# Substitutions in a minibinder against the plasmid-encoded fimbriae regulatory protein

The target was the plasmid-encoded fimbriae regulatory protein of Enterobacteriaceae.

Target sequence: MSESIVTKIISIVQERQNMDDGAPVKTRDIADAAGLSIYQVRLYLEQLHDVGVLEKVNAGKGVPGLWRLL

Starting binder sequence: SRAALRRRLRRLYRELRRLLASGELSPEQYRRLFRRFEAYTPDLGITSVERVVHPDGDVSYVFNGETVYEDNLFDDLLARLRRAIARLAQ

Folding the sequences together gives this model.
């Protein structure tokens, strides 16, 4: 019945990278597109990073989080 | 006392870590946890806290002039609590 939240997030990142010539995608932009809070999205993004689906392009706390499909 | 403060900070740290890992909490619950953290800012040496809303809709917090973006906020809070807990054990 339902597409998983994880599948939706991957699709959002893929689509935005396709449109932006592979540029990494902000956590905020993913959250807005998914209709989720930034806190909820961050949890899924970290899980996808831990299993090697995404890379975290920007790890510094003083900058926006950026993500890219591997 | 130092021991009592350490116990309270440890309790907050564990609760924050658990809730952050659960993924089930609403923004309201996270805001409530941040407010609980704020009660301890004097004990953590934080004398200035600012919330900044950026033109693109991103949000950051500035603690004593150090900027932390919202998507990194709770990782930063956990790190600050961990350091304070360690200092109070010495």
């Amino acid at each position: 019945m339902s597409e998983s939240i994880v599948t939706k997030i991957i699709s959002i990142v893929q689509e935005r990278q396709n449109m932006d010539d592979g540029a990494p995608v902000k956590t905020r932009d993913i959250a807005d597109a998914a209709g989720l809070s930034i806190y909820q999205v961050r949890l899924y993004l970290e899980q996808l990073h831990d299993v090697g689906v995404l890379e975290k392009v920007n790890a510094g706390k003083g900058v926006p989080g950026l993500w890219r499909l591997l | 006392s130092r021991a009592a403060l350490r116990r309270r900070l440890r309790r907050l740290y564990r609760e924050l870590r658990r809730l952050l890992a659960s993924g089930e909490l609403s923004p309201e619950q996270y805001r409530r946890l941040f407010r609980r953290f704020e009660a301890y800012t004097p004990d953590l040496g934080i004398t200035s806290v600012e919330r900044v809303v950026h033109p693109d809709g991103d949000v950051s917090y500035v603690f004593n002039g150090e900027t932390v973006y919202e998507d990194n906020l709770f990782d930063d809070l956990l790190a600050r609590l961990r350091r304070a807990i360690a200092r109070l054990a010495q």

All structures and effects on binding described here were computed, not measured.

## Step 1: Glu66Gln

Glu66, in the binder's third strand, lay against target Lys61 and formed a salt bridge with it. Relative to the starting design, Glu66Gln did not appreciably alter the predicted association. The neutral glutamine kept no stable target contact, suggesting that the bridge had contributed little. The starting sequence remained the working design.

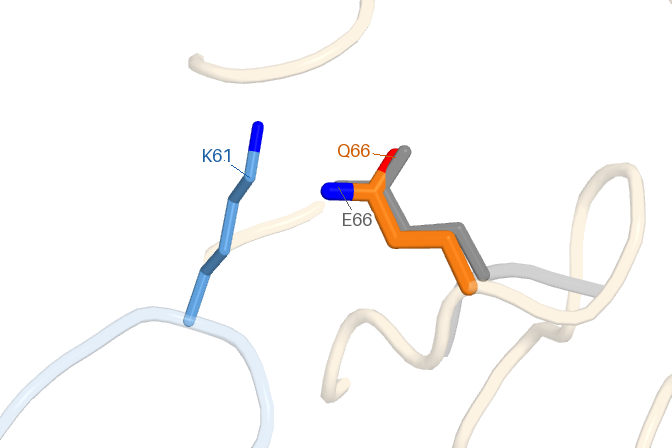
Glu66Gln beside target Lys61, with the old side chain in gray, the new one in orange and the target in blue. Only one of the repeated predictions is pictured each time, with dashes for its possible hydrogen bonds; the description keeps to bonds found in a majority of the models.

## Step 2: Leu20Arg and Asn72Asp

Leu20, in the binder's first helix, grazed target Leu43, while Asn72, in its third helix, rested on target Lys61 and hydrogen-bonded to the backbone of Lys61 and Val63. The model suggested that the pair left affinity higher than before, and both substitutions were kept.

Asp72 formed salt bridges with target Arg42 and Lys56, whereas Arg20 still only grazed Leu43. Binder Thr67 met target Gly62, and binder Tyr69 lost its backbone hydrogen bond to target Lys61. Charge pairing was a plausible source of the gain, but neither substitution was tested alone.

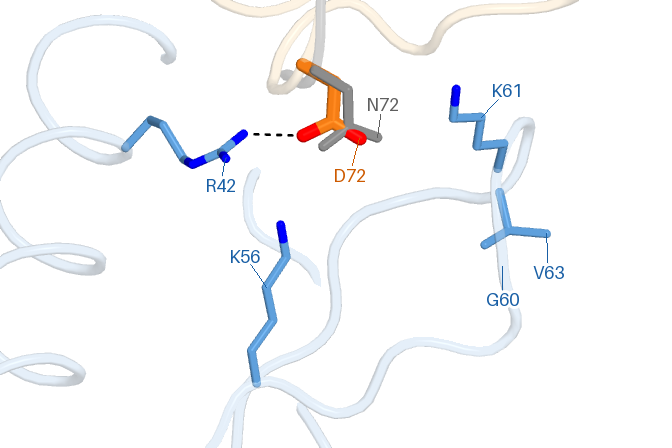
Asn72Asp with target Arg42, Lys56, Lys61 and Val63.

## Step 3: Asp75Phe

Asp75, in the binder's third helix, formed a salt bridge with target Arg42 but sat near the like charge of target Glu46. Modelled in complex, the Asp75Phe variant was seemingly a stronger binder, and it became the working design. The ring packed against target Arg42, Leu43 and Glu46. Nonpolar contact and relief from repulsion probably outweighed the lost bridge.

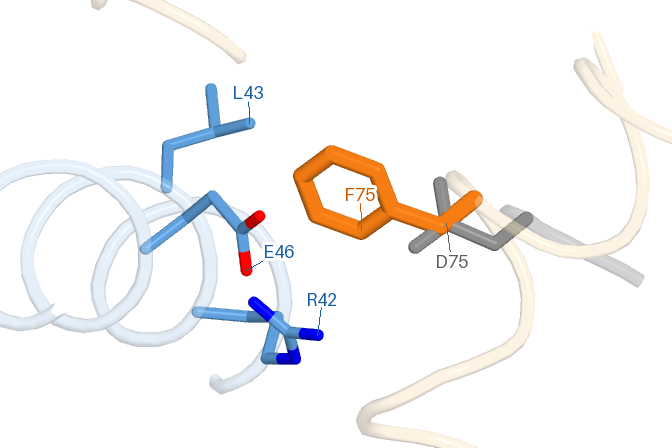
Asp75Phe with target Arg42, Leu43 and Glu46.

## Step 4: Asp72Tyr

Binder Asp72 paired with target Arg42 and Lys56. Introduced into the working design, Asp72Tyr produced a loss in predicted binding and was discarded. The tyrosine lay against target Lys61, which also gained other binder contacts, while the backbones of binder Gly23 and Leu25 lost hydrogen bonds to target Gln40. In this background, the new contacts apparently did not make up for the lost polar ones.

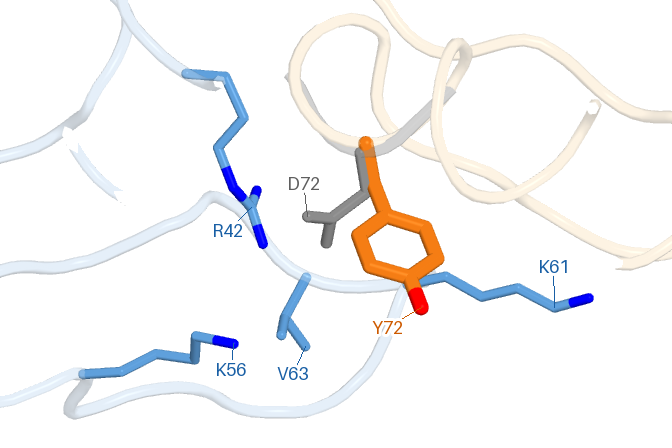
Asp72Tyr with target Arg42, Lys56, Lys61 and Val63.

## Step 5: Tyr69Ile and Asp72Trp

Tyr69, in the binder's third strand, covered target loop residues Gly62, Val63 and Pro64, and binder Asp72 bridged target Arg42 and Lys56. For this pair, the model expected binding to fall sharply, and neither substitution was kept. The variant could not be placed reliably on the target, so its contacts were unknown. Loss of the tyrosine ring, replacement of an acid by bulky tryptophan, or both could have been responsible.

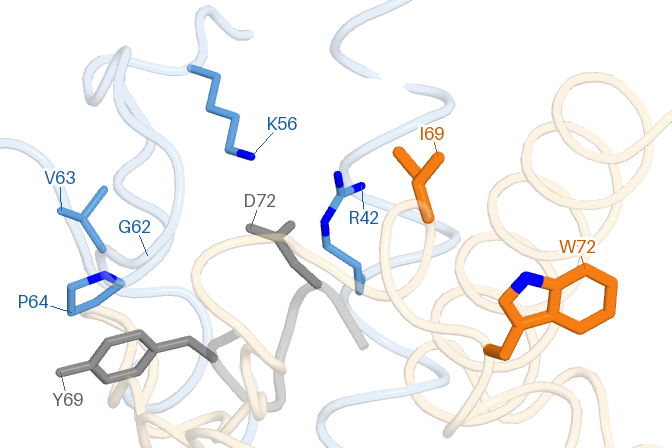
Tyr69Ile and Asp72Trp, superimposed on the earlier design's pose, with target Arg42, Lys56, Gly62, Val63 and Pro64.

## Step 6: Leu19Ile

Leu19, in the binder's first helix, made only marginal contact with target Leu43. Relative to the working design, Leu19Ile strengthened the predicted association and was carried forward. The isoleucine touched Leu43 just as lightly, so the contacts did not explain the gain.

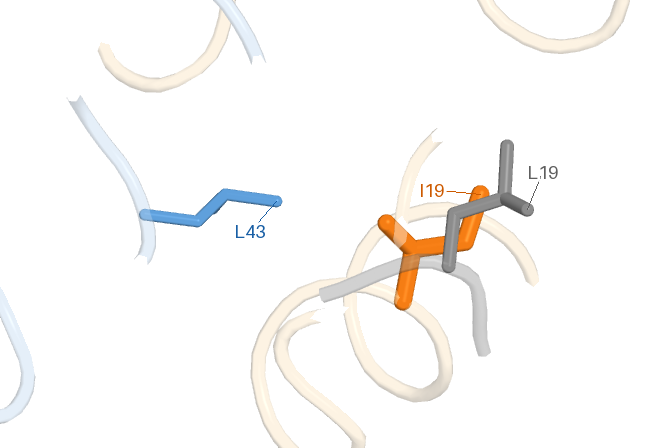
Leu19Ile beside target Leu43.

## Step 7: Tyr30Glu and Leu73Ala

Tyr30, in the binder's second helix, packed against target Tyr39, which Leu73 in its third helix scarcely reached. The model suggested that these substitutions left affinity lower than before, and they were dropped.

Glu30 stayed against Tyr39 and hydrogen-bonded to target Ser37, while Ala73 remained peripheral. Binder Leu25 and Phe34 gained contact with Tyr39, but packing was lost between binder Asp58 and target Arg28, and between binder Phe75 and target Leu43. Those losses may have mattered, although neither substitution could be singled out.

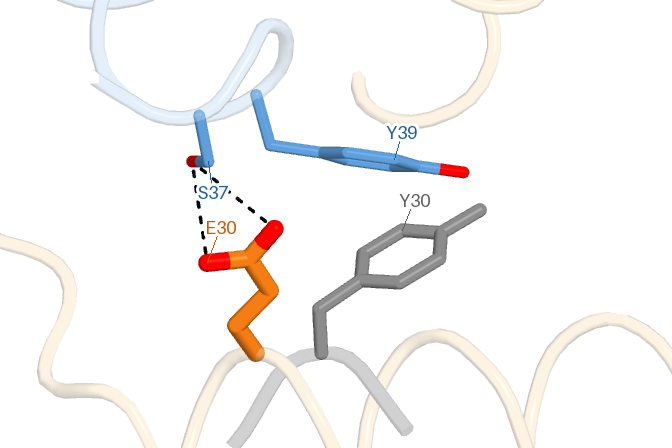
Tyr30Glu with target Ser37 and Tyr39.

## Step 8: Phe75Asp

Binder Phe75 rested on target Arg42, Leu43 and Glu46, and Phe75Asp restored the starting residue. The modelled variant appeared to be a much weaker binder, so Phe75 stayed. Aspartate recovered the bridge to Arg42 but again lay near Glu46, and binder Arg20, Gly23 and Glu24 lost polar contacts with the target. The reversal supported the inference that this patch suited a nonpolar ring better than an acid.

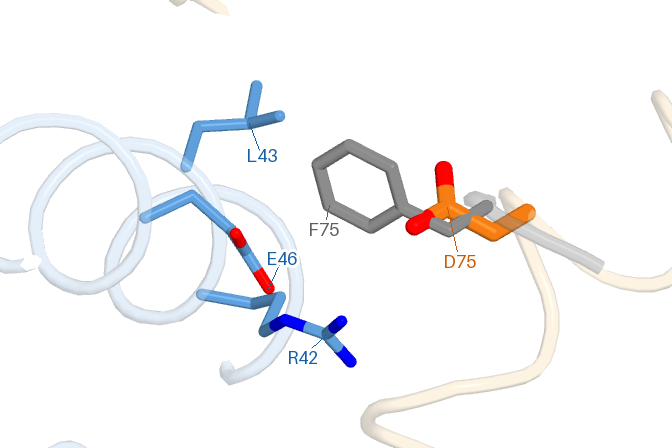
Phe75Asp with target Arg42, Leu43 and Glu46.

## Step 9: Arg20Ala

By this stage, binder Arg20 formed a salt bridge with target Glu46. Introduced into the working design, Arg20Ala produced essentially no net change in computed binding and was not adopted. Alanine only brushed target Leu43 and Gln47. The bridge therefore seemed dispensable, perhaps because its attraction was offset by the cost of drawing charged groups away from water.

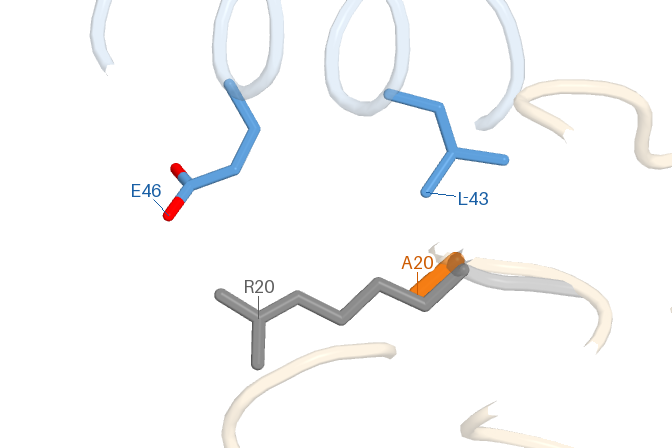
Arg20Ala with target Leu43 and Glu46.

## Step 10: Tyr30Glu and Pro42Ala

In the binder's second helix, Tyr30 lay against target Tyr39, whereas Pro42 had no persistent target contact. For this combination, the model expected binding to fall, and the working design was retained.

Neither new residue engaged the target steadily. Despite some new contacts elsewhere, binder Arg20, Gly23 and Glu24 lost their respective links to target Glu46, Gln40 and Tyr44. Replacing the conformationally restricted proline may have shifted the binder's seating, but its effect was not isolated.

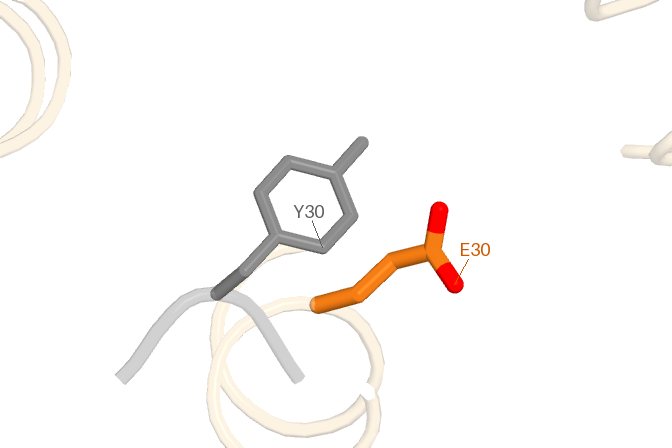
Tyr30Glu, with the old binder superimposed on the new pose and no target residue close enough to be drawn.

## Step 11: Leu25Pro

Binder loop residue Leu25 contacted target Leu43 and hydrogen-bonded through its backbone to target Gln40. Relative to the working design, Leu25Pro weakened the modelled association and was rejected. Proline preserved those contacts, but neighbouring Gly23 and Glu24 lost hydrogen bonds to target Gln40 and Tyr44, and binder Asp72 lost its bridge to target Lys56. The rigid ring may have distorted the loop.

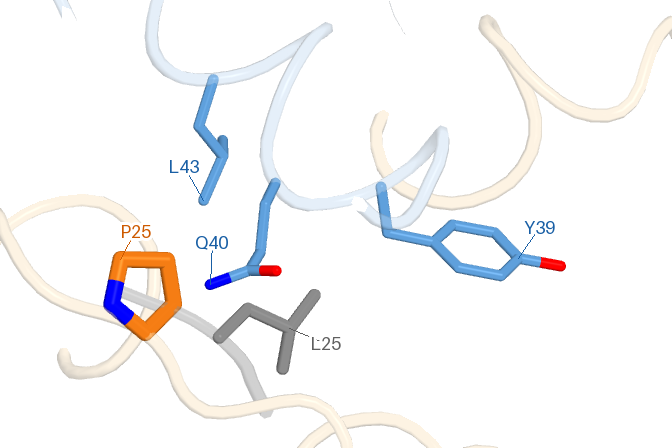
Leu25Pro with target Tyr39, Gln40 and Leu43.

## Step 12: Asp71Tyr

Asp71, in the binder's third helix, sat against target Thr27 and Ile38 and hydrogen-bonded to Thr27 and the backbone of target Gly65. The model suggested that Asp71Tyr left affinity far lower than before, and it was not kept.

Tyrosine spread over target Thr27, Ile38, Arg42, Pro64 and Gly65 without those hydrogen bonds, and binder Asp72 lost its bridge to target Lys56. Broader packing apparently could not replace a small, well-placed hydrogen-bond acceptor.

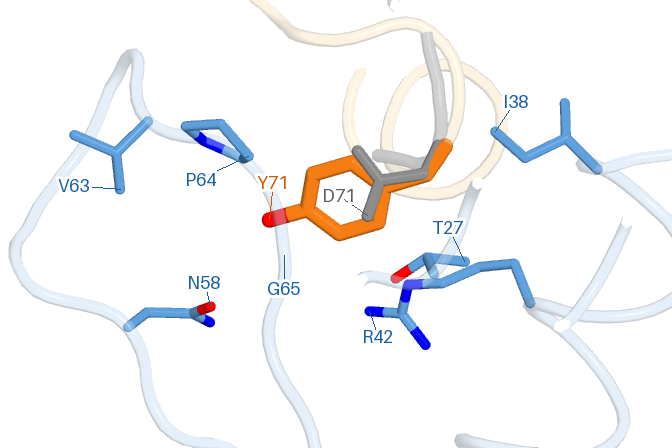
Asp71Tyr with target Thr27, Ile38, Arg42, Pro64 and Gly65.

## Step 13: Phe75Glu

Binder Phe75 spanned target Arg42, Leu43 and Glu46. In the modelled complex, the Phe75Glu variant was seemingly a far weaker binder, and it was set aside. Glutamate packed only against Glu46, bringing like charges together. As with aspartate, repulsion and lost nonpolar contact were the likely causes.

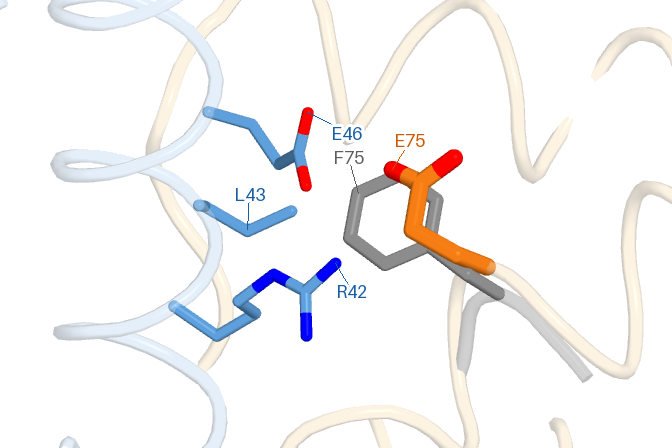
Phe75Glu with target Arg42, Leu43 and Glu46.

## Step 14: Leu16Ala and Tyr30Glu

Leu16, in the binder's first helix, had no stable target contact, and binder Tyr30 rested on target Tyr39. Introduced together, the substitutions produced a gain in predicted binding and entered the working design.

Ala16 stayed out of contact, while Glu30 lay against Tyr39 and hydrogen-bonded to target Ser37. Binder Ala21 and Glu24 gained hydrogen bonds to target Gln47 and Ser2, respectively, and binder Leu25 reached Tyr39. Because Tyr30Glu had fared worse with other partners, even with the Ser37 bond, that bond alone could not explain the gain. A smaller residue at position 16 may have let the helix and adjoining loop settle differently, but Leu16Ala was never tested alone.

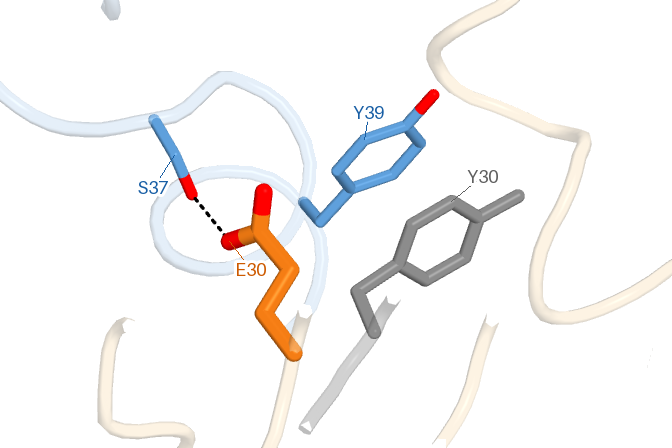
Tyr30Glu beside target Ser37 and Tyr39.

## Step 15: Ser22Glu

Ser22, at the end of the binder's first helix, lightly touched target Met1 and Gln47. For Ser22Glu, the model expected binding to hold, and serine was retained. Glutamate merely skimmed Gln47, and binder Leu25 lost contact with target Tyr39. The position was probably too peripheral for the added charge to matter.

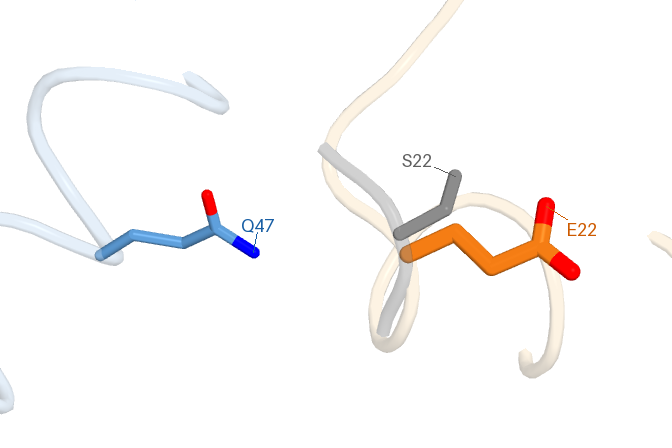
Ser22Glu beside target Gln47.

## Step 16: Asp58Lys

Asp58, in the binder's second strand, formed salt bridges with target Lys26 and Arg28 and packed against the latter. Relative to the working design, Asp58Lys greatly weakened the predicted association and was discarded. No dependable binding arrangement emerged. Reversing the charge probably turned attraction to this basic patch into repulsion.

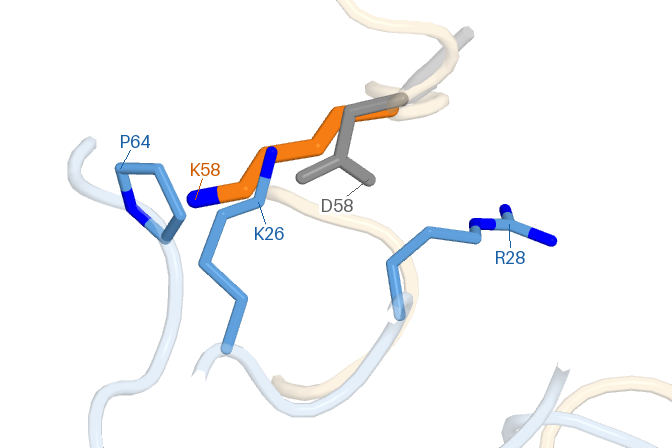
Asp58Lys, superimposed on the earlier design's pose, with target Lys26, Arg28 and Pro64.

## Step 17: Asp72Tyr

Binder Asp72 still paired with target Arg42 and Lys56, now in a design that also carried Ala16, Ile19 and Glu30. The model suggested that Asp72Tyr left affinity about where it was, and aspartate was kept.

Tyrosine again lay against target Lys61, joined by binder Glu66 and Val68. Unlike in step 4, the hydrogen bonds to target Gln40 were not lost, which may explain why this background tolerated the exchange of salt bridges for packing.

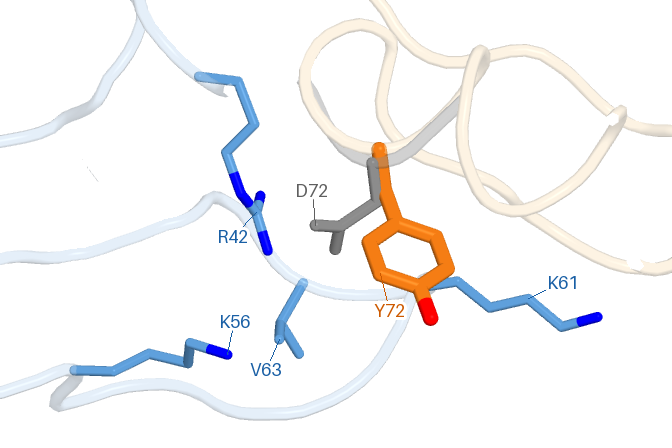
Asp72Tyr among target Arg42, Lys56, Lys61 and Val63.

## The final design and the target's preferences

The best design carried Leu16Ala, Leu19Ile, Leu20Arg, Tyr30Glu, Asn72Asp and Asp75Phe. It was predicted to bind far better than the starting design, and its interface was modelled with confidence.

Final binder sequence: SRAALRRRLRRLYREARRIRASGELSPEQERRLFRRFEAYTPDLGITSVERVVHPDGDVSYVFNGETVYEDDLFFDLLARLRRAIARLAQ

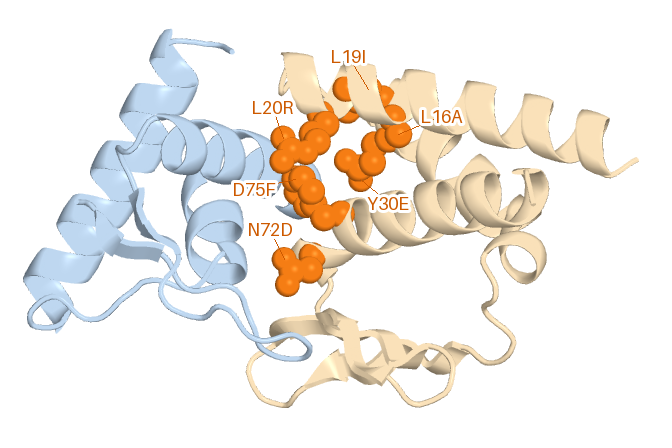
The final complex, with the target in pale blue, the binder in pale orange and side chains that differ from the start as orange spheres.

The predictions favored acidic binder residues opposite the target's basic ones, most clearly Asp58 against target Lys26 and Arg28. Binder Asp56 and Glu70 joined that patch but were never varied. Position 71 suited a small acceptor for target Thr27 and Gly65. At position 72, aspartate facing target Arg42 and Lys56 matched or bettered tyrosine, depending on the background.

Nonpolar contact was favored at binder position 75, where phenylalanine covered target Arg42, Leu43 and Glu46. In the final model, binder Leu25, Phe34, Leu73 and Phe74 gathered around target Tyr39 and Leu43, and binder Tyr69 lay on the target loop from Gly62 to Pro64. Binder Glu30 was favored only alongside Ala16, while positions 20, 22 and 66 tolerated the substitutions tried.

The predictions argued against a binder with lysine at 58, a bulky aromatic at 71, an acid at 75, proline at 25, or Tyr69Ile combined with Asp72Trp.